Side-chain substitutions in a nanobody against the YubB ferredoxin-like domain-containing protein

Target, the YubB ferredoxin-like domain-containing protein of Pontiella desulfatans: MPNHCNNEVTLHCRTEEIALRIKAHLAGKESLFDFTSLLPTPEELLESTDDPEVNARRIAQYGHDGWYDWRVANWGTKWNSYDCTLDDSNIRNGRLNYCFLTAWCPPEGICRKLKEYITAHALDIDVSWFYYEPMNGIRGHLEQEVGHGESRNQNA

Starting nanobody, numbered sequentially along its chain: QVQLQESGGGLVQAGGSLRLSCAASGSRFYYSDIGWYRQAPGKEREFVAGISDFGYTSYADSVKGRFTISRDNDTVYLQMNSLKPEDTAVYYCAAELDGPNMPRRIRKYWGQGTQVTVSS

The predicted pose of the binder on its target:
């Protein structure tokens, strides 16, 4: 029932070594682009309960009492990436191209976490993130930012 | 554990409007994607409209521009405008209780249905 949102994510890494590192980090149990690798869902939220005291504590601790609302707020979508494919045929030049689906909408929170990871680890990666949801005609690019190589003005 | 009750069906002339309601009882209706489906005699049940818990919607091509799905806390509505005789069916709401792990195994809970009859 959800509309399936297409995501095409291209990582332009400065080196093959950087590309191998981010590829390995993103790969998880469920996908080659695994959202859990960037921002894991709190484990206790993965199972629902009707106990009002447990739910009140979960809201106090996590802001939410279940995985669905937590992921919408934190990932921007309810499910991990699905039907994910990776084209790494040009990895020697630092290029990775991921295609995957998300439920209803692009995972804006995951895009933010990826950029935060890149910055925190001083990785020289440019991220290009296109999305397209054909049923509602929604398309666009999530934020495009240069990594730590923001010295472009000197070389342009 | 989710129990669903449809209401608002009835007999209406072509070009008219009806508003269906789907009310939940039990626990967590608003942690589910909710859909409307319909079944005419001798036909398979077909999707009509769906709404996520966070405001995204989907419509079958046959109803786009005529039907609107909306939601508050524990109630989902289907506003049906410009009704046609071919909209005649039993309308069911369904709660899709998603698992966290993939779209492949969604448990659905169904209401009892409400009849919509559109006369020419």

All structures and binding outcomes described here were computed predictions, and none was measured.

1. The substitution D98->P, in the binder's CDR3, ranked far worse than the starting design. The aspartate had formed a salt bridge with target K78 and rested against W79. Proline touched both, along with target W67 and Y68, but offered no charge to pair with the lysine. Binder D33 and D53 also lost their hydrogen bonds to Y68, so the added nonpolar contact apparently did not repay the polar losses.

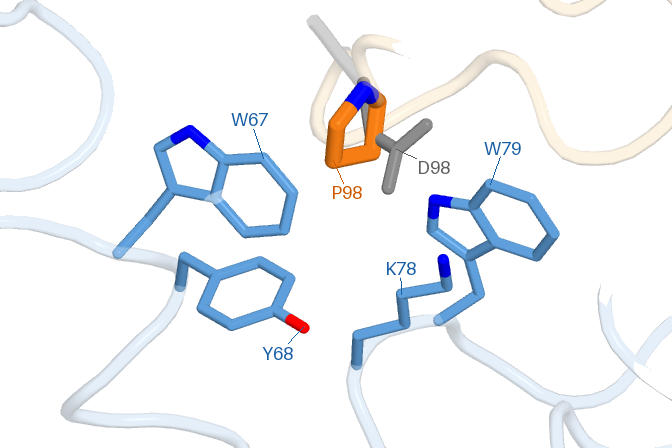
D98->P with target W67, Y68, K78 and W79, showing the old side chain in gray, the new one in orange and target residues in blue. Dashes in these pictures mark polar contacts in a single prediction; the text follows the consensus of the predictions, so the two can differ.

2. Together, S52->V in CDR2 and I106->F in CDR3 had a negative predicted effect. Valine kept the serine's contact with target W104, and phenylalanine reached target M1 and P2 as well as W79. The pose shifted, however, and binder D33 lost its bonds to target Y68 and K78. Neither substitution could be blamed individually.

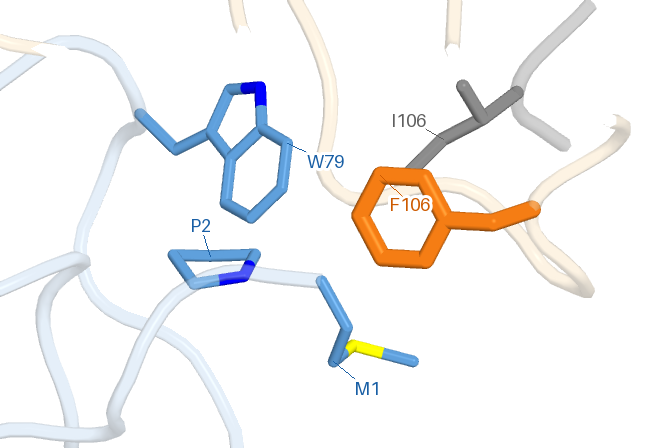
I106->F beside target M1, P2 and W79.

3. N101->Y in CDR3 was predicted to strengthen binding. The asparagine had only grazed target E30, whereas the larger aromatic side chain settled against target L46, a hydrophobic contact that plausibly explained the gain. This variant became the working design.

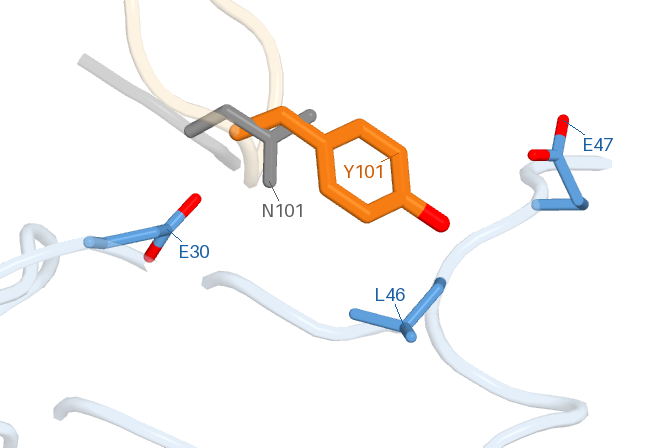
N101->Y with target E30, L46 and E47.

4. With P100->G in CDR3, the variant scored far below the working design. The proline had nestled against target L46 and W67 while its backbone hydrogen-bonded to R71. Glycine kept only a faint contact with W67, and the salt bridge from binder D98 to target K78 disappeared. The ring probably supplied both a nonpolar surface and a restraint on the loop.

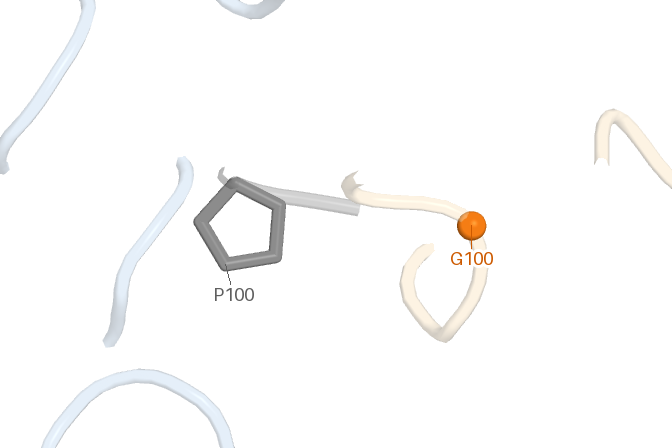
P100->G, with the old binder laid onto the new pose.

5. Y30->G in CDR1 left the ranking essentially unchanged and was not kept. The tyrosine had merely brushed target D69, and glycine made no lasting contact, suggesting that this ring had contributed little.

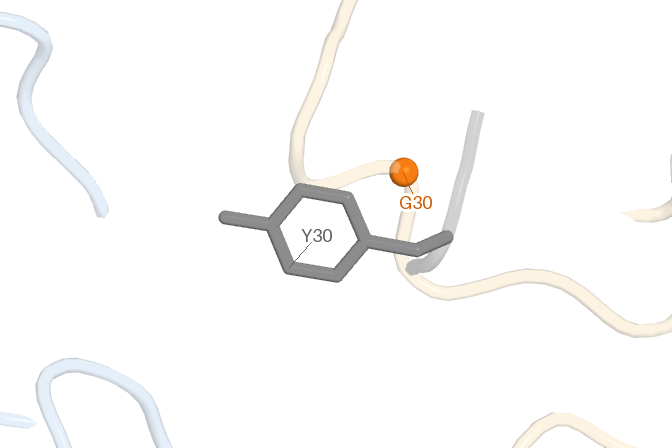
Y30->G, with the old binder superimposed on the new pose.

6. The pair Y30->R in CDR1 and M102->R in CDR3 ranked better, and both were carried forward. Binder R30 formed a salt bridge with target D65. The methionine had contacted target E30, whereas R102 lay against target W79 and Y82 and paired with D83. Nearby, binder Y101 moved from target L46 to E30, and the backbone of binder G99 gained a hydrogen bond to W79. Each arginine found an acidic partner, but their contributions could not be separated.

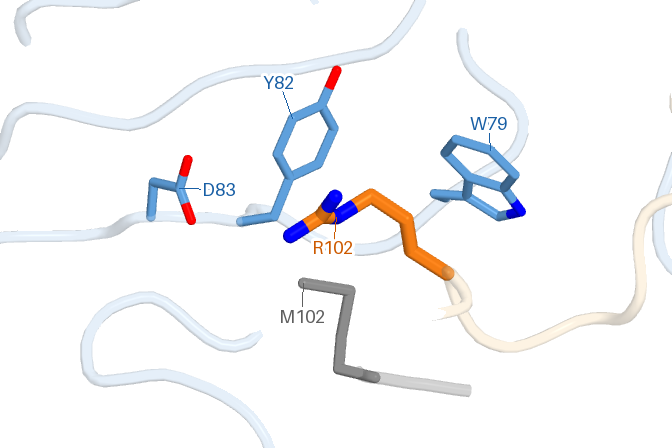
M102->R with target W79, Y82 and D83, the old binder laid onto the new pose.

7. D98->P, made in the new working design, scored about level with it and was not adopted. The aspartate's salt bridge to target K78 and its packing against W67 and W79 gave way to a marginal contact with W67. Binder F47 and S58 gained contacts with target M135, which may have compensated, although the contacts did not clearly explain the tolerance.

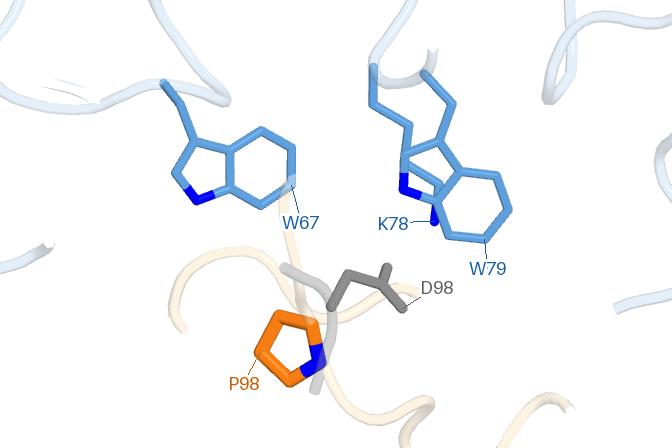
D98->P near target W67, K78 and W79.

8. The predicted effect of R30->K in CDR1 was neutral. Lysine preserved the salt bridge with target D65, suggesting that either positively charged side chain could serve. The working design retained arginine.

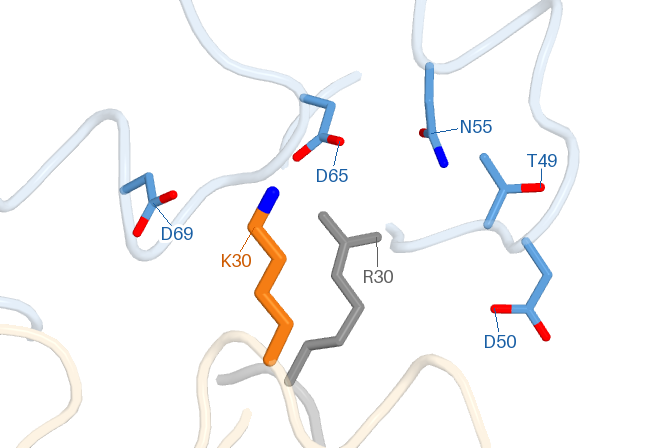
R30->K among target T49, D50, N55, D65 and D69.

9. Combining S58->A in CDR2 with P100->G in CDR3 was predicted to weaken binding greatly. Alanine lacked the hydroxyl for the serine's hydrogen bond to target N3 and only skimmed W104. Glycine made a backbone hydrogen bond to target W79 but gave up the proline's contacts with L46, W67 and R71, and binder D98 again parted from target K78. Since P100->G had been very costly alone, the alanine's share remained unknown.

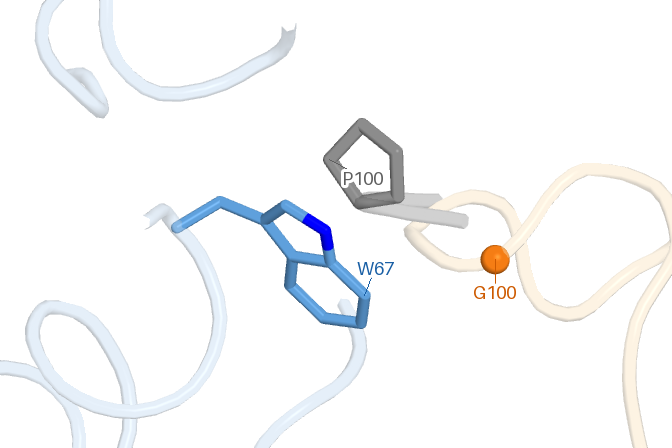
P100->G with target W67, the old binder overlaid on the new pose.

10. I106->Y in CDR3 ranked worse. In this working design the isoleucine lightly touched target M1, P2 and W79, and tyrosine retained only the light contact with W79. So small a difference did not readily explain the result, though both variants with an aromatic ring here had fared poorly.

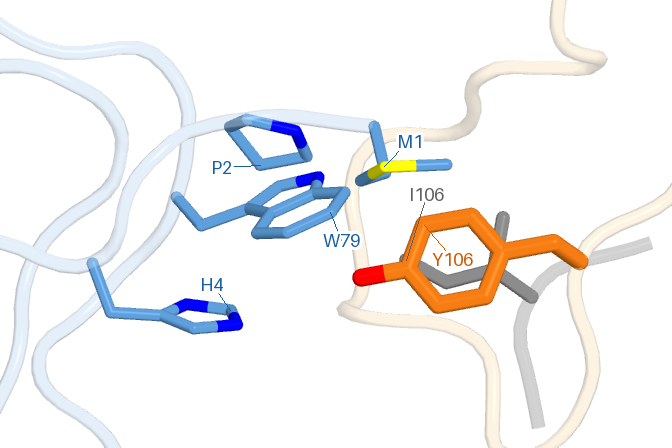
I106->Y with target M1, P2, H4 and W79.

11. E96->L in CDR3 scored above the working design and was kept. Both side chains lay against target M1, but leucine was presumably a better match than a carboxylate for the nonpolar methionine side chain. Binder D33 also gained packing against target Y68, while binder D98 and P103 loosened from target W67 and W79, respectively.

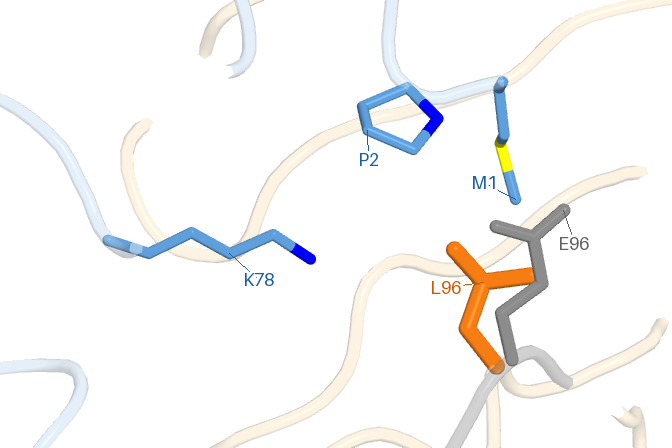
E96->L beside target M1, P2 and K78.

12. Introduced into the design carrying L96, D98->P had a strongly negative predicted effect. The aspartate had paired with target K78 and leaned on W79; the proline variant could not be placed on the target with confidence, so its contacts were unknown. The tolerance seen in variant 7 evidently depended on the surrounding sequence.

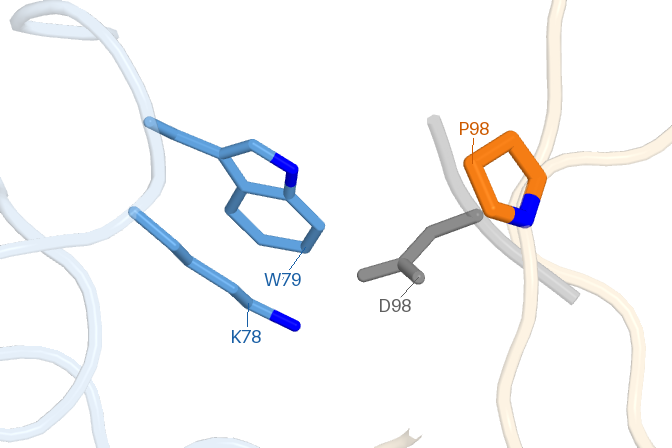
D98->P with target K78 and W79, the variant laid onto the earlier design's pose.

13. A variant with F54->L in CDR2 and P103->R in CDR3 ranked far worse. The phenylalanine had spanned target Y68, V72, W104 and C105, of which leucine reached only V72. Arginine lost the proline's slight contact with target W79 and found no stable partner, and binder D33 and D53 lost hydrogen bonds to Y68. The smaller hydrophobic footprint may have mattered, but this variant did not isolate it.

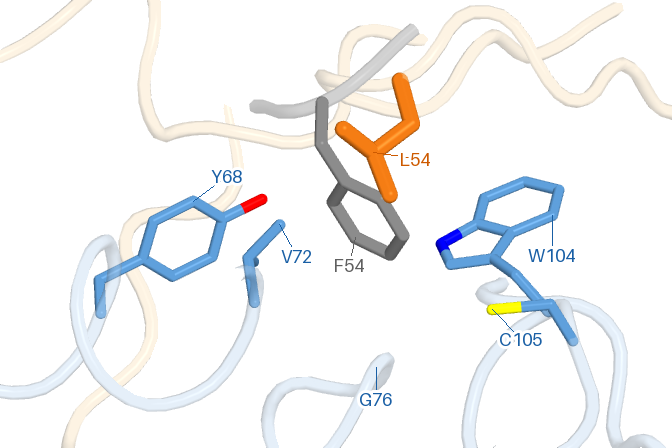
F54->L among target Y68, V72, G76, W104 and C105.

14. P103->R alone scored far below the working design. Little changed locally, as a glancing contact with target W79 gave way to no steady contact. Farther off, binder D33 lost its packing against target Y68, and binder D53 its backbone hydrogen bond to that residue. The proline may therefore have acted through loop shape. Because this substitution sufficed for a large decline, the cost of F54->L remained unresolved.

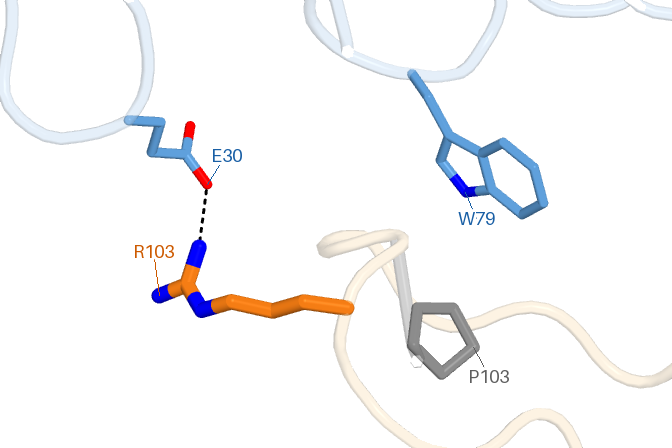
P103->R with target E30 and W79.

15. G99->L in CDR3 was predicted to weaken binding. The backbone hydrogen bond to target W79 survived, but binder D98 shifted its packing from W79 to target W67, and binder Y101 came away from target E30. A bulky side chain seemed to disturb its neighbors in the loop.

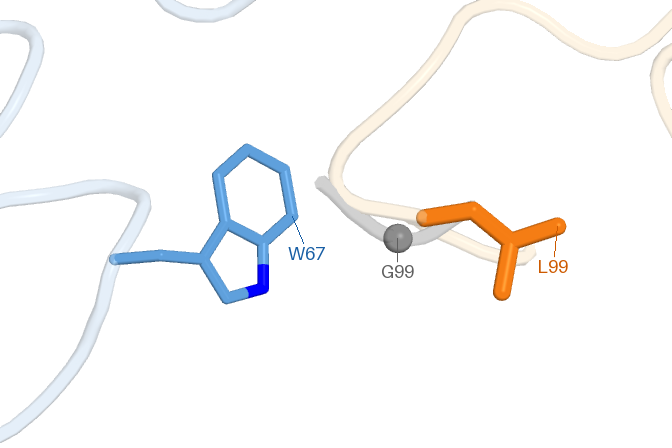
G99->L beside target W67.

16. Repeated in the current working design, S58->A with P100->G ranked far worse. Alanine stayed against target W104 but lost the hydrogen bond to N3, and glycine scarcely reached target W67. Binder Y101 took over the proline's contacts with target L46, W67 and R71, yet binder D98 and G99 lost their bonds to target K78 and W79. Filling the proline's site with a neighbor apparently could not preserve the loop's arrangement.

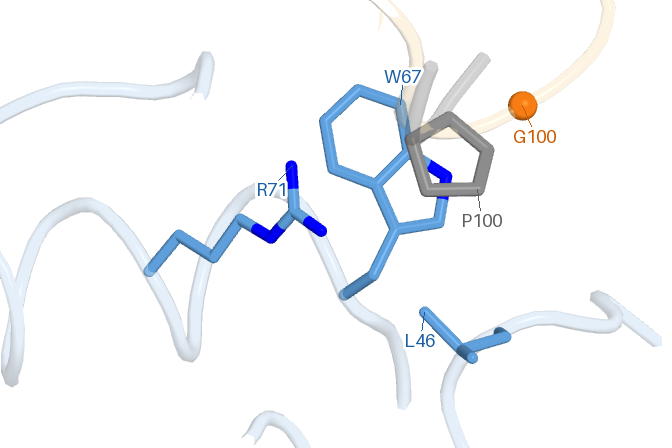
P100->G with target L46, W67 and R71.

17. S27->N in CDR1 made no appreciable difference to the ranking and was not retained. The serine had been just within reach of target D50, and asparagine held no consistent contact, as might be expected at the rim of an interface.

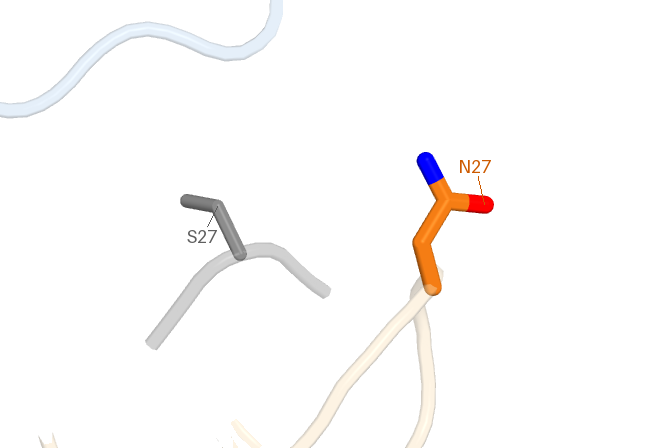
S27->N, with the old binder laid onto the new pose.

The best design overall was variant 11, carrying Y30->R, E96->L, N101->Y and M102->R. It ranked far better than the starting nanobody, and its interface was predicted with confidence.

Final sequence: QVQLQESGGGLVQAGGSLRLSCAASGSRFRYSDIGWYRQAPGKEREFVAGISDFGYTSYADSVKGRFTISRDNDTVYLQMNSLKPEDTAVYYCAALLDGPYRPRRIRKYWGQGTQVTVSS

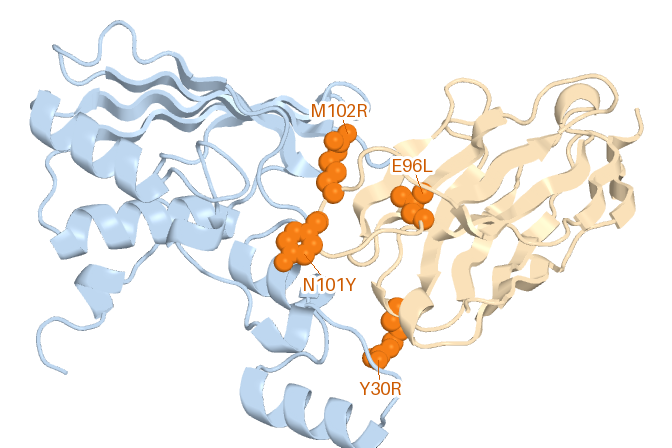
The whole final complex, with the target in pale blue, the binder in pale orange and the side chains that differ from the start as orange spheres.

The predictions favored a binder that covered the target's aromatic residues and paired with the charges beside them. Binder F54 and Y56 laid aromatic rings against target W104 and C105, while binder D33 bonded to target Y68, W104 and K78, although none of these positions was tested alone. In CDR3, the preferred arrangement was an acidic D98 facing target K78, a small G99 with its backbone bonded to target W79, and a rigid P100 against target L46 and W67.

The predicted gains came from a nonpolar residue at binder position 96 beside target M1, a tyrosine at 101, and the joint introduction of positive side chains at 30, facing target D65, and 102, lying against target W79 and Y82. The predictions disfavored glycine at 100, arginine at 103, leucine at 99, aromatic bulk at 106 and, in most backgrounds, proline at 98. Additional contacts generally did not help when they came at the expense of the polar bonds to target Y68 and K78.